# Reviewing mutations in a minibinder against a ChsH2 OB-fold protein

The target is the ChsH2 C-terminal OB-fold domain-containing protein of Vineibacter terrae, possibly just one domain of it: MSAPAIDLVDQIWPGLMGADAAGAYLVGGRCASCGAVSLGLRDVCARCWSSGGMEAVPIGRTGRLYSATLVHQVPEGFDAPFLAGYVDLPEGLRAFAHIGLGAARPAIGGDVVLQVAPIRKGKDGRMLSGPLYVAAGATSSGPQPEGDAP

The starting design is an 83-residue helical minibinder: GYEDFTEEELEEFEKFLDFAIGFLKDFKENNPKAVFTKEDIYNDLWFLLSLYADGEQFEILKRALDVLGDEAAEIILEALKNQ

Here is the predicted structure of the unmutated complex.
Amino acid sequence: MSAPAIDLVDQIWPGLMGADAAGAYLVGGRCASCGAVSLGLRDVCARCWSSGGMEAVPIGRTGRLYSATLVHQVPEGFDAPFLAGYVDLPEGLRAFAHIGLGAARPAIGGDVVLQVAPIRKGKDGRMLSGPLYVAAGATSSGPQPEGDAP
Amino acid sequence: GYEDFTEEELEEFEKFLDFAIGFLKDFKENNPKAVFTKEDIYNDLWFLLSLYADGEQFEILKRALDVLGDEAAEIILEALKNQ
């Protein structure tokens, strides 16, 4: 019997996240032609542009924060501002993702861990879940707007 | 190519690309050492699409990104160089 699964319905990108005994992971696509890894299963490889050869692989359980910024200009369904940035993943991908705020906020260059969190409200009013990277060892809630804007 | 899409779908894709350009320009201004490759920008577009759209709109724009993403990433790369 496998470990209990994390409830991952209503994702910002259907099938973007999964879970197993080691916890939450992102579903990545590995290109059979060139070996490049991308975020999410896609039809077309971002490196070599071949199609039809992407294989699902778990990625991004941990990483290192490369850069982050507060985002003030937001689409409908978001509470502004939110923190987003690049995370360097051990699988060789630099992934753009939501970054934790408050006590969960990592330092630039610091180690981060993937969580499942509410990210935005969909058009039907349900909260959509997605990836959130938080400082390693931190406990966090979902992304939240900062009190002060830059 | 472009002939696979209605005029309305292309207008929506263009609005998405305008959002993405603005987003990435702001990001670059706050992170001046960030380097953007075409591969980076194409990957970023998939993240930004998941923030921008859901439901039927997501599927329409996803299809546009699959077909036009190479050209879109090139356009955005050039836009980020011209400040």

The site combines a strand surface, including target Y86 and F96, with loops bearing W13, R42, A46 and W49. The binder lays helices 1 and 2 against the strands, helices 2 and 3 against the loops, and the turn after helix 2 near target R120 and K123.

All structures and outcomes here come from computation, not measurement. Mutations are always in the binder, and each variant is compared with its parent, the best design so far.

## D54->E

Binder D54 forms a salt bridge with target R120 and a hydrogen bond to the K123 backbone. Lengthening it is predicted to be harmless, though no improvement, so the starting design stays. Glutamate gives up the salt bridge but keeps the backbone bond and adds contact with target G122, perhaps an even trade.

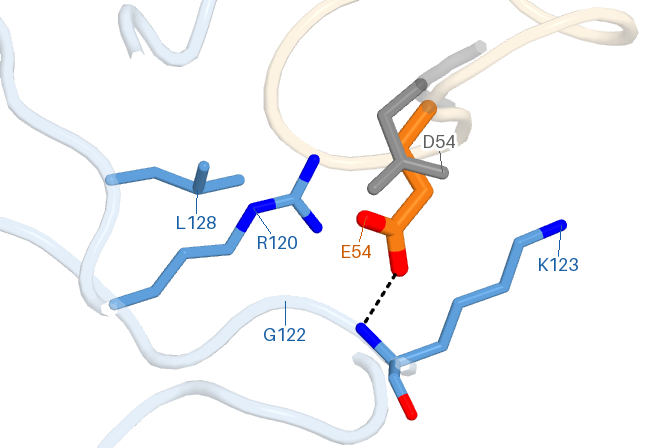
D54->E near target R120, G122 and K123, with the old side chain gray, the new one orange and target residues blue. The close-ups each come from a single predicted structure, whose polar contacts are dashed; the text follows the consensus of the predictions, so the two can differ.

## D40->Q, W46->Y, F47->Y and Q57->M

In helix 2, D40 has no consistent partner, W46 rests on target W13 and R42, and F47 on F96 and A97. Q57, in helix 3, hydrogen-bonds to target K123.

The result is a large predicted gain and becomes the parent. Q40 reaches target Y86 and bonds to the R94 backbone. Y47 extends to target I12, L39 and P131 and hydrogen-bonds to H98. Y46 keeps the old partners, while M57 loses contact. Fuller coverage of the strands may explain the gain, but no single mutation can be credited.

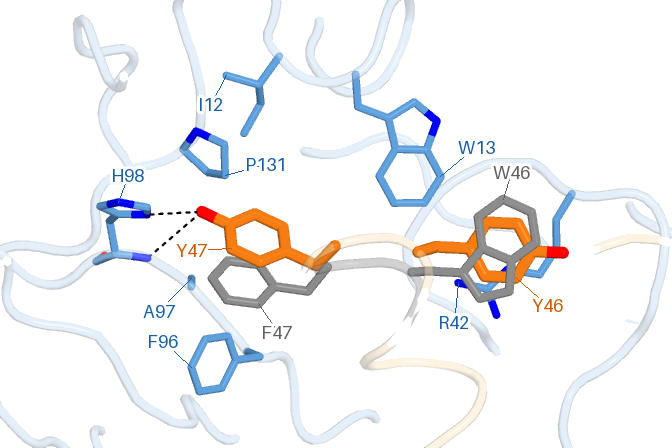
F47->Y and W46->Y among target I12, W13, R42, F96 and H98.

## F36->Q, E39->Q, L51->E and F58->M

Binder F36 touches target Y86, E39 pairs with R47, L51 meets F78 and H98, and F58 covers W13 and P14. This variant ranks far lower. Both glutamines make only marginal contact, M58 keeps just W13, and E51 bonds to H98 but leaves F78. Losing nonpolar packing along with a salt bridge is the likely cost.

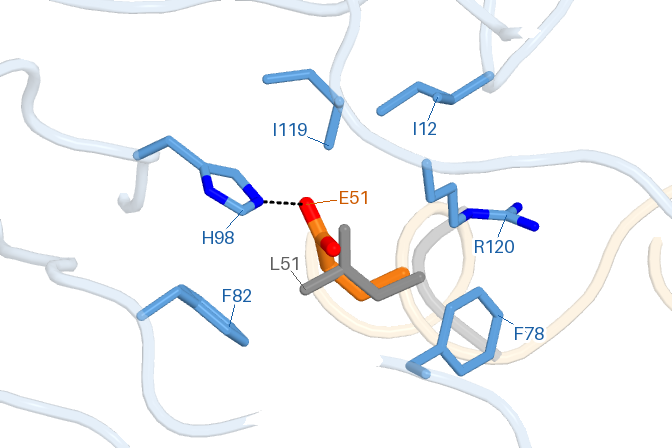
L51->E beside target F78, F82 and H98.

## Y47->F

This removes the hydroxyl from binder Y47, which hydrogen-bonds to target H98 in a largely nonpolar pocket. The ranking hardly moves, and tyrosine stays. Phenylalanine still lies against target F96, A97 and H98, suggesting that the ring matters more than the hydrogen bonds.

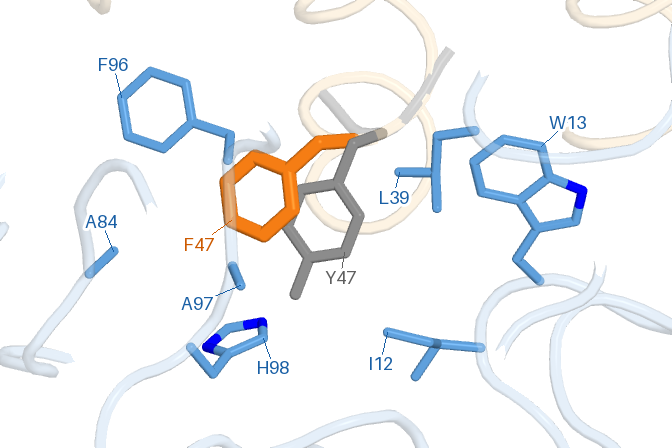
Y47->F with target F96, A97 and H98.

## Y47->Q

Glutamine replaces the same tyrosine, whose contacts span target I12, L39, F96 and P131. The variant is expected to be a much weaker binder. Q47 touches only F96, so a flexible polar chain apparently cannot fill this pocket as a ring does.

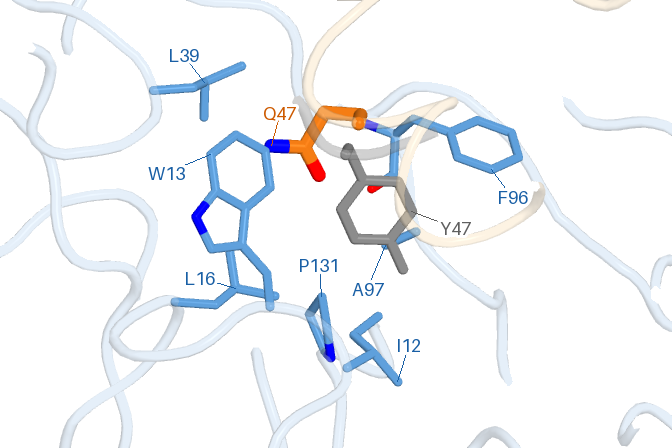
Y47->Q amid target I12, L39, F96 and P131.

## Y42->V, D44->L, Y47->S and F58->R

Binder Y42 lies on target A46 and W49, D44 bonds to Y86, Y47 fills the F96 pocket, and F58 meets W13 and P14. A large predicted loss follows. V42 only grazes the target, S47 retains just F96, L44 trades its hydrogen bond for packing, and R58 sits near the like charge of target R120. Removing so much aromatic surface probably contributes.

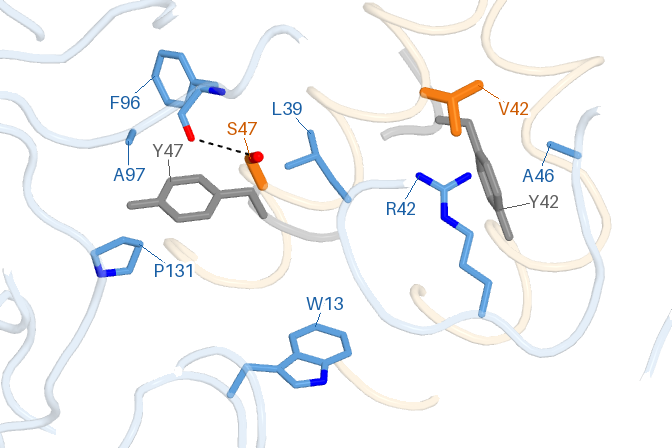
Y47->S and Y42->V near target R42, A46 and F96.

## K38->S, Y46->W, Y47->F and D54->E

Binder K38 touches target W49, Y46 meets W13 and R42, Y47 bonds to H98, and D54 to the K123 backbone. The combination is predicted to be harmful. S38 loses W49, and W46 merely brushes W13 and L16. F47 and E54 were each tolerated alone, so suspicion falls on the other two mutations.

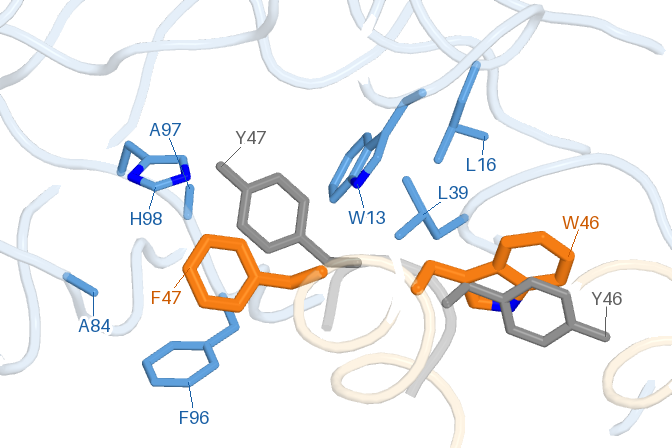
Y47->F and Y46->W near target W13, L16, F96 and H98.

## G22->L, K38->Y, Y42->W and N43->Y

Binder G22 has no regular contact, K38 and Y42 share target W49, and N43 hydrogen-bonds to S38 and R42. Enlarging all four ranks far lower. L22 adds no contact, Y38 and W42 leave W49, and Y43 exchanges its bonds for packing on target L39 and A95. Binder E39 also loses its salt bridge, suggesting that the added bulk disturbs the fit against this loop.

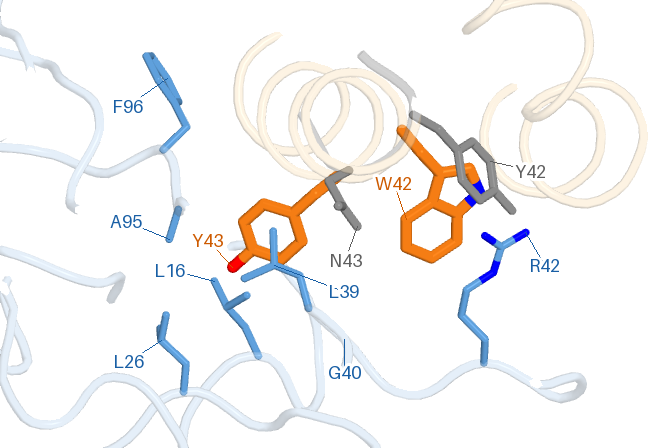
N43->Y and Y42->W around target L39, R42 and A95.

## A34->V

Binder A34, in the loop before helix 2, only skims target Y66. With valine, the design is expected to be a stronger binder and becomes the parent. V34 packs against target Y86, while neighboring K33 gains contact with Y66 and a bond to its backbone. The small branched side chain may fill a gap and settle the loop.

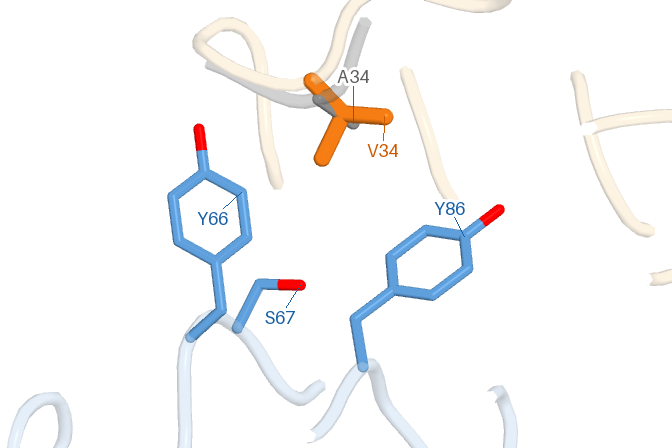
A34->V beside target Y66, S67 and Y86.

## Y42->Q

Binder Y42 now rests on target V44, A46 and W49. Glutamine brings a predicted loss. It finds no stable partner, and binder K38 and E39 also lose packing, so the ring seems to anchor this stretch of helix 2.

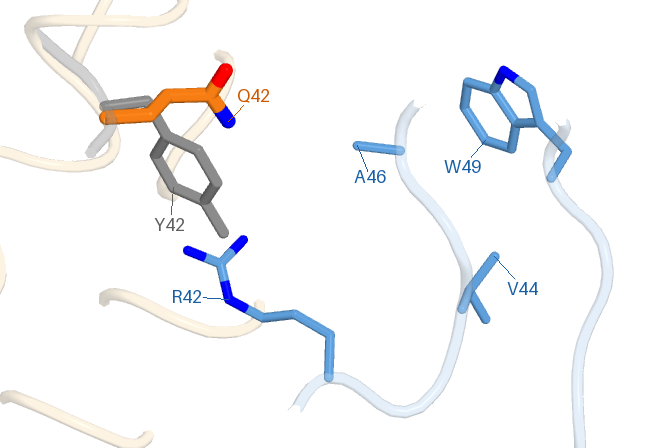
Y42->Q facing target V44, A46 and W49.

## N43->E

Binder N43 hydrogen-bonds to target R42. Glutamate ranks about level with the parent and is not kept. It forms a salt bridge with R42, bonds to the L39 backbone and touches S38 and L93. The cost of shielding a charge from water may offset these contacts.

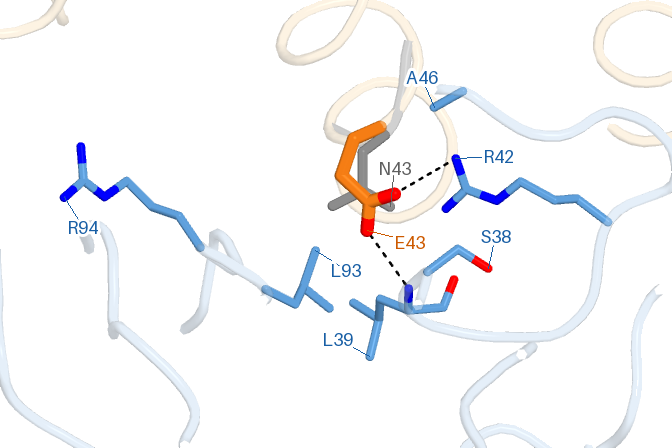
N43->E among target S38, L39, R42 and L93.

## Q40->E, Y42->W, S50->T and Y52->D

Binder Q40 meets target Y86 and the R94 backbone, Y42 the W49 loop, S50 both I12 and W13, and Y52 rests on P75. These mutations are predicted to be very harmful. E40 gains a salt bridge with R94 but leaves Y86, while W42, T50 and D52 lose W49, W13 and P75, respectively. The new charge pair apparently cannot repay the lost packing.

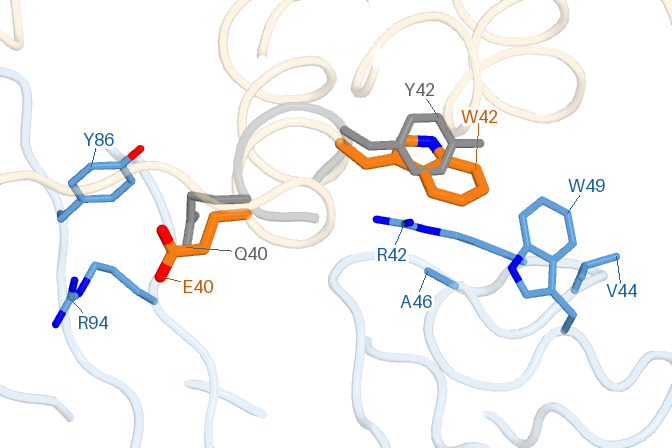
Y42->W and Q40->E near target R42, W49, Y86 and R94.

## Y42->H, N43->V, E59->D and K62->D

Binder Y42 and N43 hold the target's R42 loop, while in helix 3 E59 grazes P14 and K62 touches W13. The variant ranks lower. H42 and both aspartates lack lasting contacts, and V43 has no side-chain group to bond with R42. A looser hold on that loop is a plausible cause.

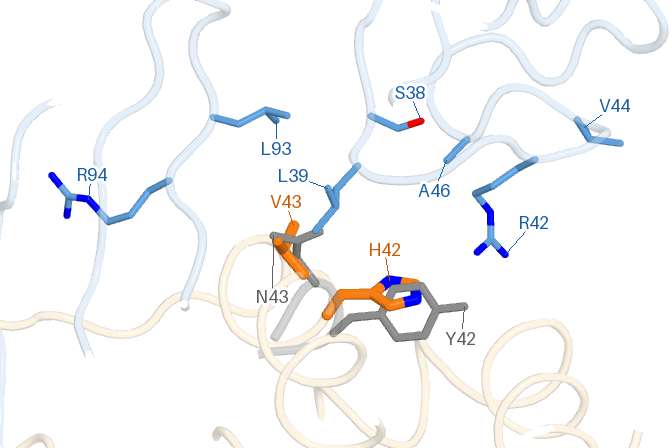
N43->V and Y42->H near target L39, R42 and A46.

## K33->D, Y46->W, Y47->F and D54->E

Binder K33 bonds to the backbone of target Y66, Y46 meets W13 and R42, Y47 bonds to H98, and D54 to the K123 backbone. A weaker binder is expected. D33 nearly loses Y66 and F47 covers less of the pocket, while W46 and E54 keep their partners. Given the earlier single mutations, D33 or W46 is the likelier cause.

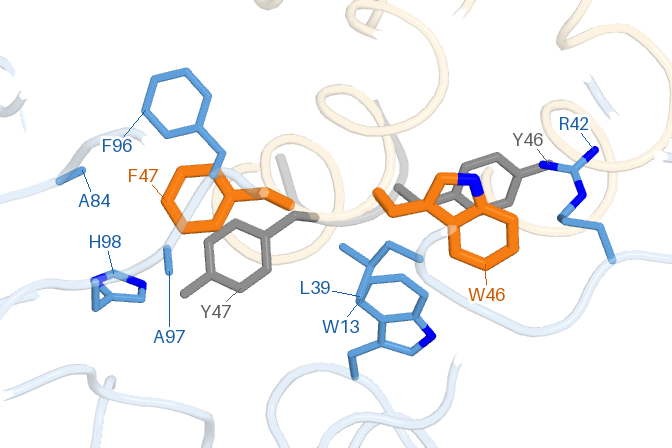
Y47->F and Y46->W with target W13, R42, F96 and H98.

## V34->I, K38->R, E39->D and D66->T

Binder V34 touches target Y86, K38 meets W49, E39 pairs with R47, and D66 sits near the like-charged D43. The predicted loss is large. I34 keeps Y86, but the other three disengage, and binder Y42 loses A46 and W49. Even substitutions that preserve charge may lack the reach or shape this loop needs.

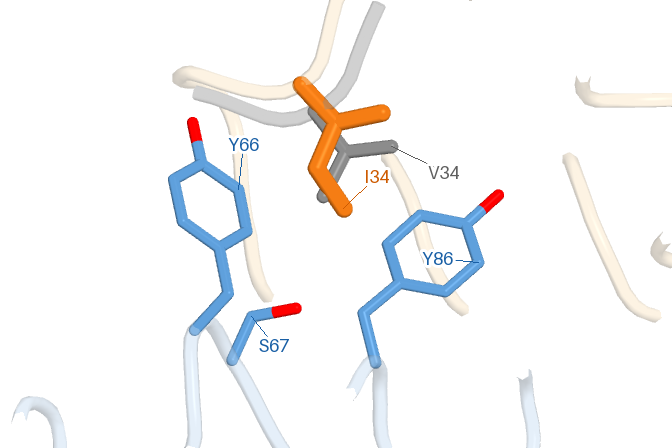
V34->I next to target Y66, S67 and Y86.

## D54->E on the V34 parent

Here binder D54 touches target G122 and K123 and bonds to the K123 backbone. Glutamate makes no appreciable predicted difference, so aspartate remains. The contacts are the same, suggesting that either length suffices.

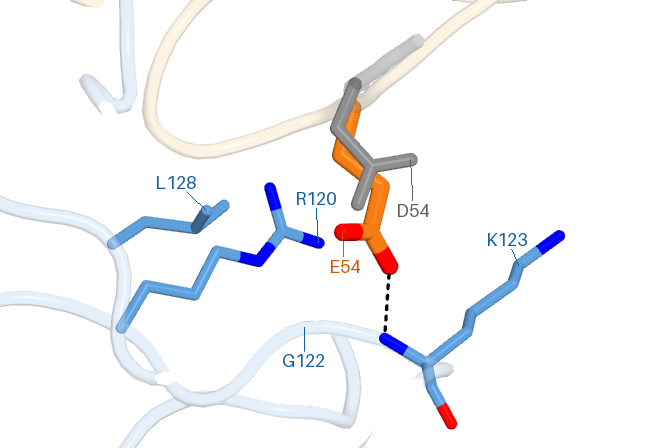
D54->E alongside target G122 and K123.

## L24->M, K33->D, Y46->W and L51->H

Binder L24 brushes target Y86, K33 holds Y66, Y46 meets W13 and R42, and L51 lies against F78 and H98. This set ranks far below the parent. M24 disengages and D33 loses its packing, though W46 and H51 keep their partners and H51 adds a bond to H98. Backbone bonds to target R42 also disappear, but the contacts do not clearly explain so large a drop.

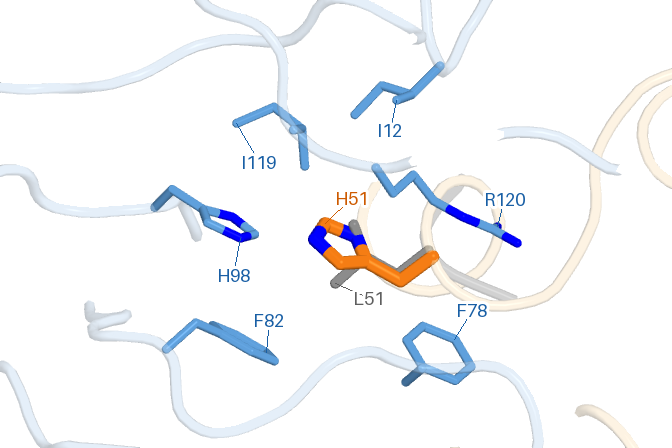
L51->H near target F78, F82 and H98.

## K33->M, V34->Y, Y46->A and L51->D

Binder K33 and V34 contact target Y66 and Y86, Y46 covers W13 and R42, and L51 meets F78 and H98. The variant ranks much lower, and its placement is too uncertain to read contacts from. Removing a ring and putting a charge beside target F78 could both hurt.

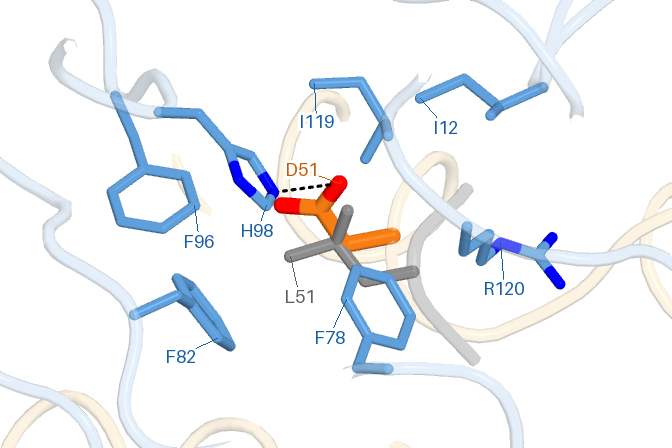
L51->D with target F78, F82 and H98.

## N31->I, Y52->W, D54->Y and D70->W

Binder N31 touches target S67, Y52 meets P75, D54 lies by G122 and K123, and D70 by W49. Together the mutations are predicted to be strongly harmful. I31, Y54 and W70 all broaden their contacts, but W52 leaves P75, and binder K38 and E39 lose packing on the W49 loop. The larger side chains may displace more useful interactions than they create.

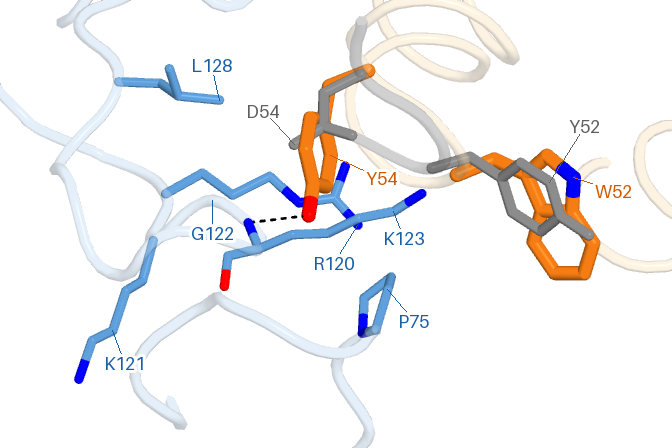
D54->Y and Y52->W near target P75, R120, K123 and L128.

## The resulting design

The best design carries A34->V, D40->Q, W46->Y, F47->Y and Q57->M: GYEDFTEEELEEFEKFLDFAIGFLKDFKENNPKVVFTKEQIYNDLYYLLSLYADGEMFEILKRALDVLGDEAAEIILEALKNQ

It ranks far above the starting design, and its interface is modelled with confidence.

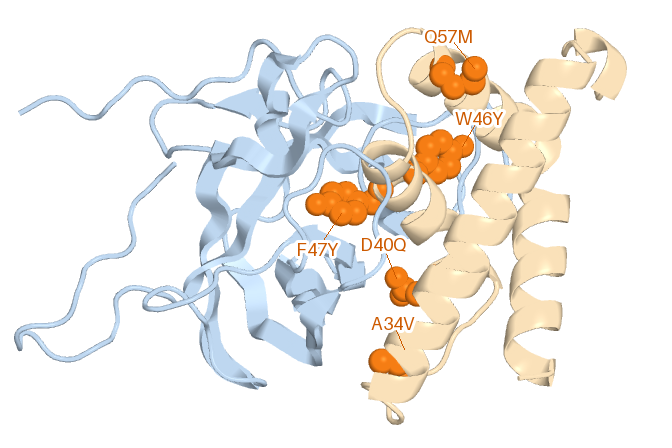
The final complex, with the target pale blue, the binder pale orange and side chains that differ from the start as orange spheres.

## What the predictions favor

Single mutations give the firmest guidance. Binder position 47 needs an aromatic ring, tyrosine or phenylalanine, against target F96 and H98. Position 42 favors tyrosine over glutamine against target V44, A46 and W49, and position 34 favors valine over alanine beside target Y86. Position 43 accepts asparagine or glutamate, and position 54 either acidic residue.

Combined mutations more tentatively support keeping binder K33 at target Y66, Q40 at Y86 and R94, K38 and E39 at W49 and R47, Y46 and F58 at W13, L51 at F78, and Y52 at P75. Binder F19, F23 and F27 supply further nonpolar packing but were never varied.

The predictions argue against swapping the central rings for smaller polar groups, adding several bulky residues at once, or giving up packing for a new salt bridge. Contact with the target's R42–W49 loop deserves particular care, since it erodes in many of the lower-ranked variants.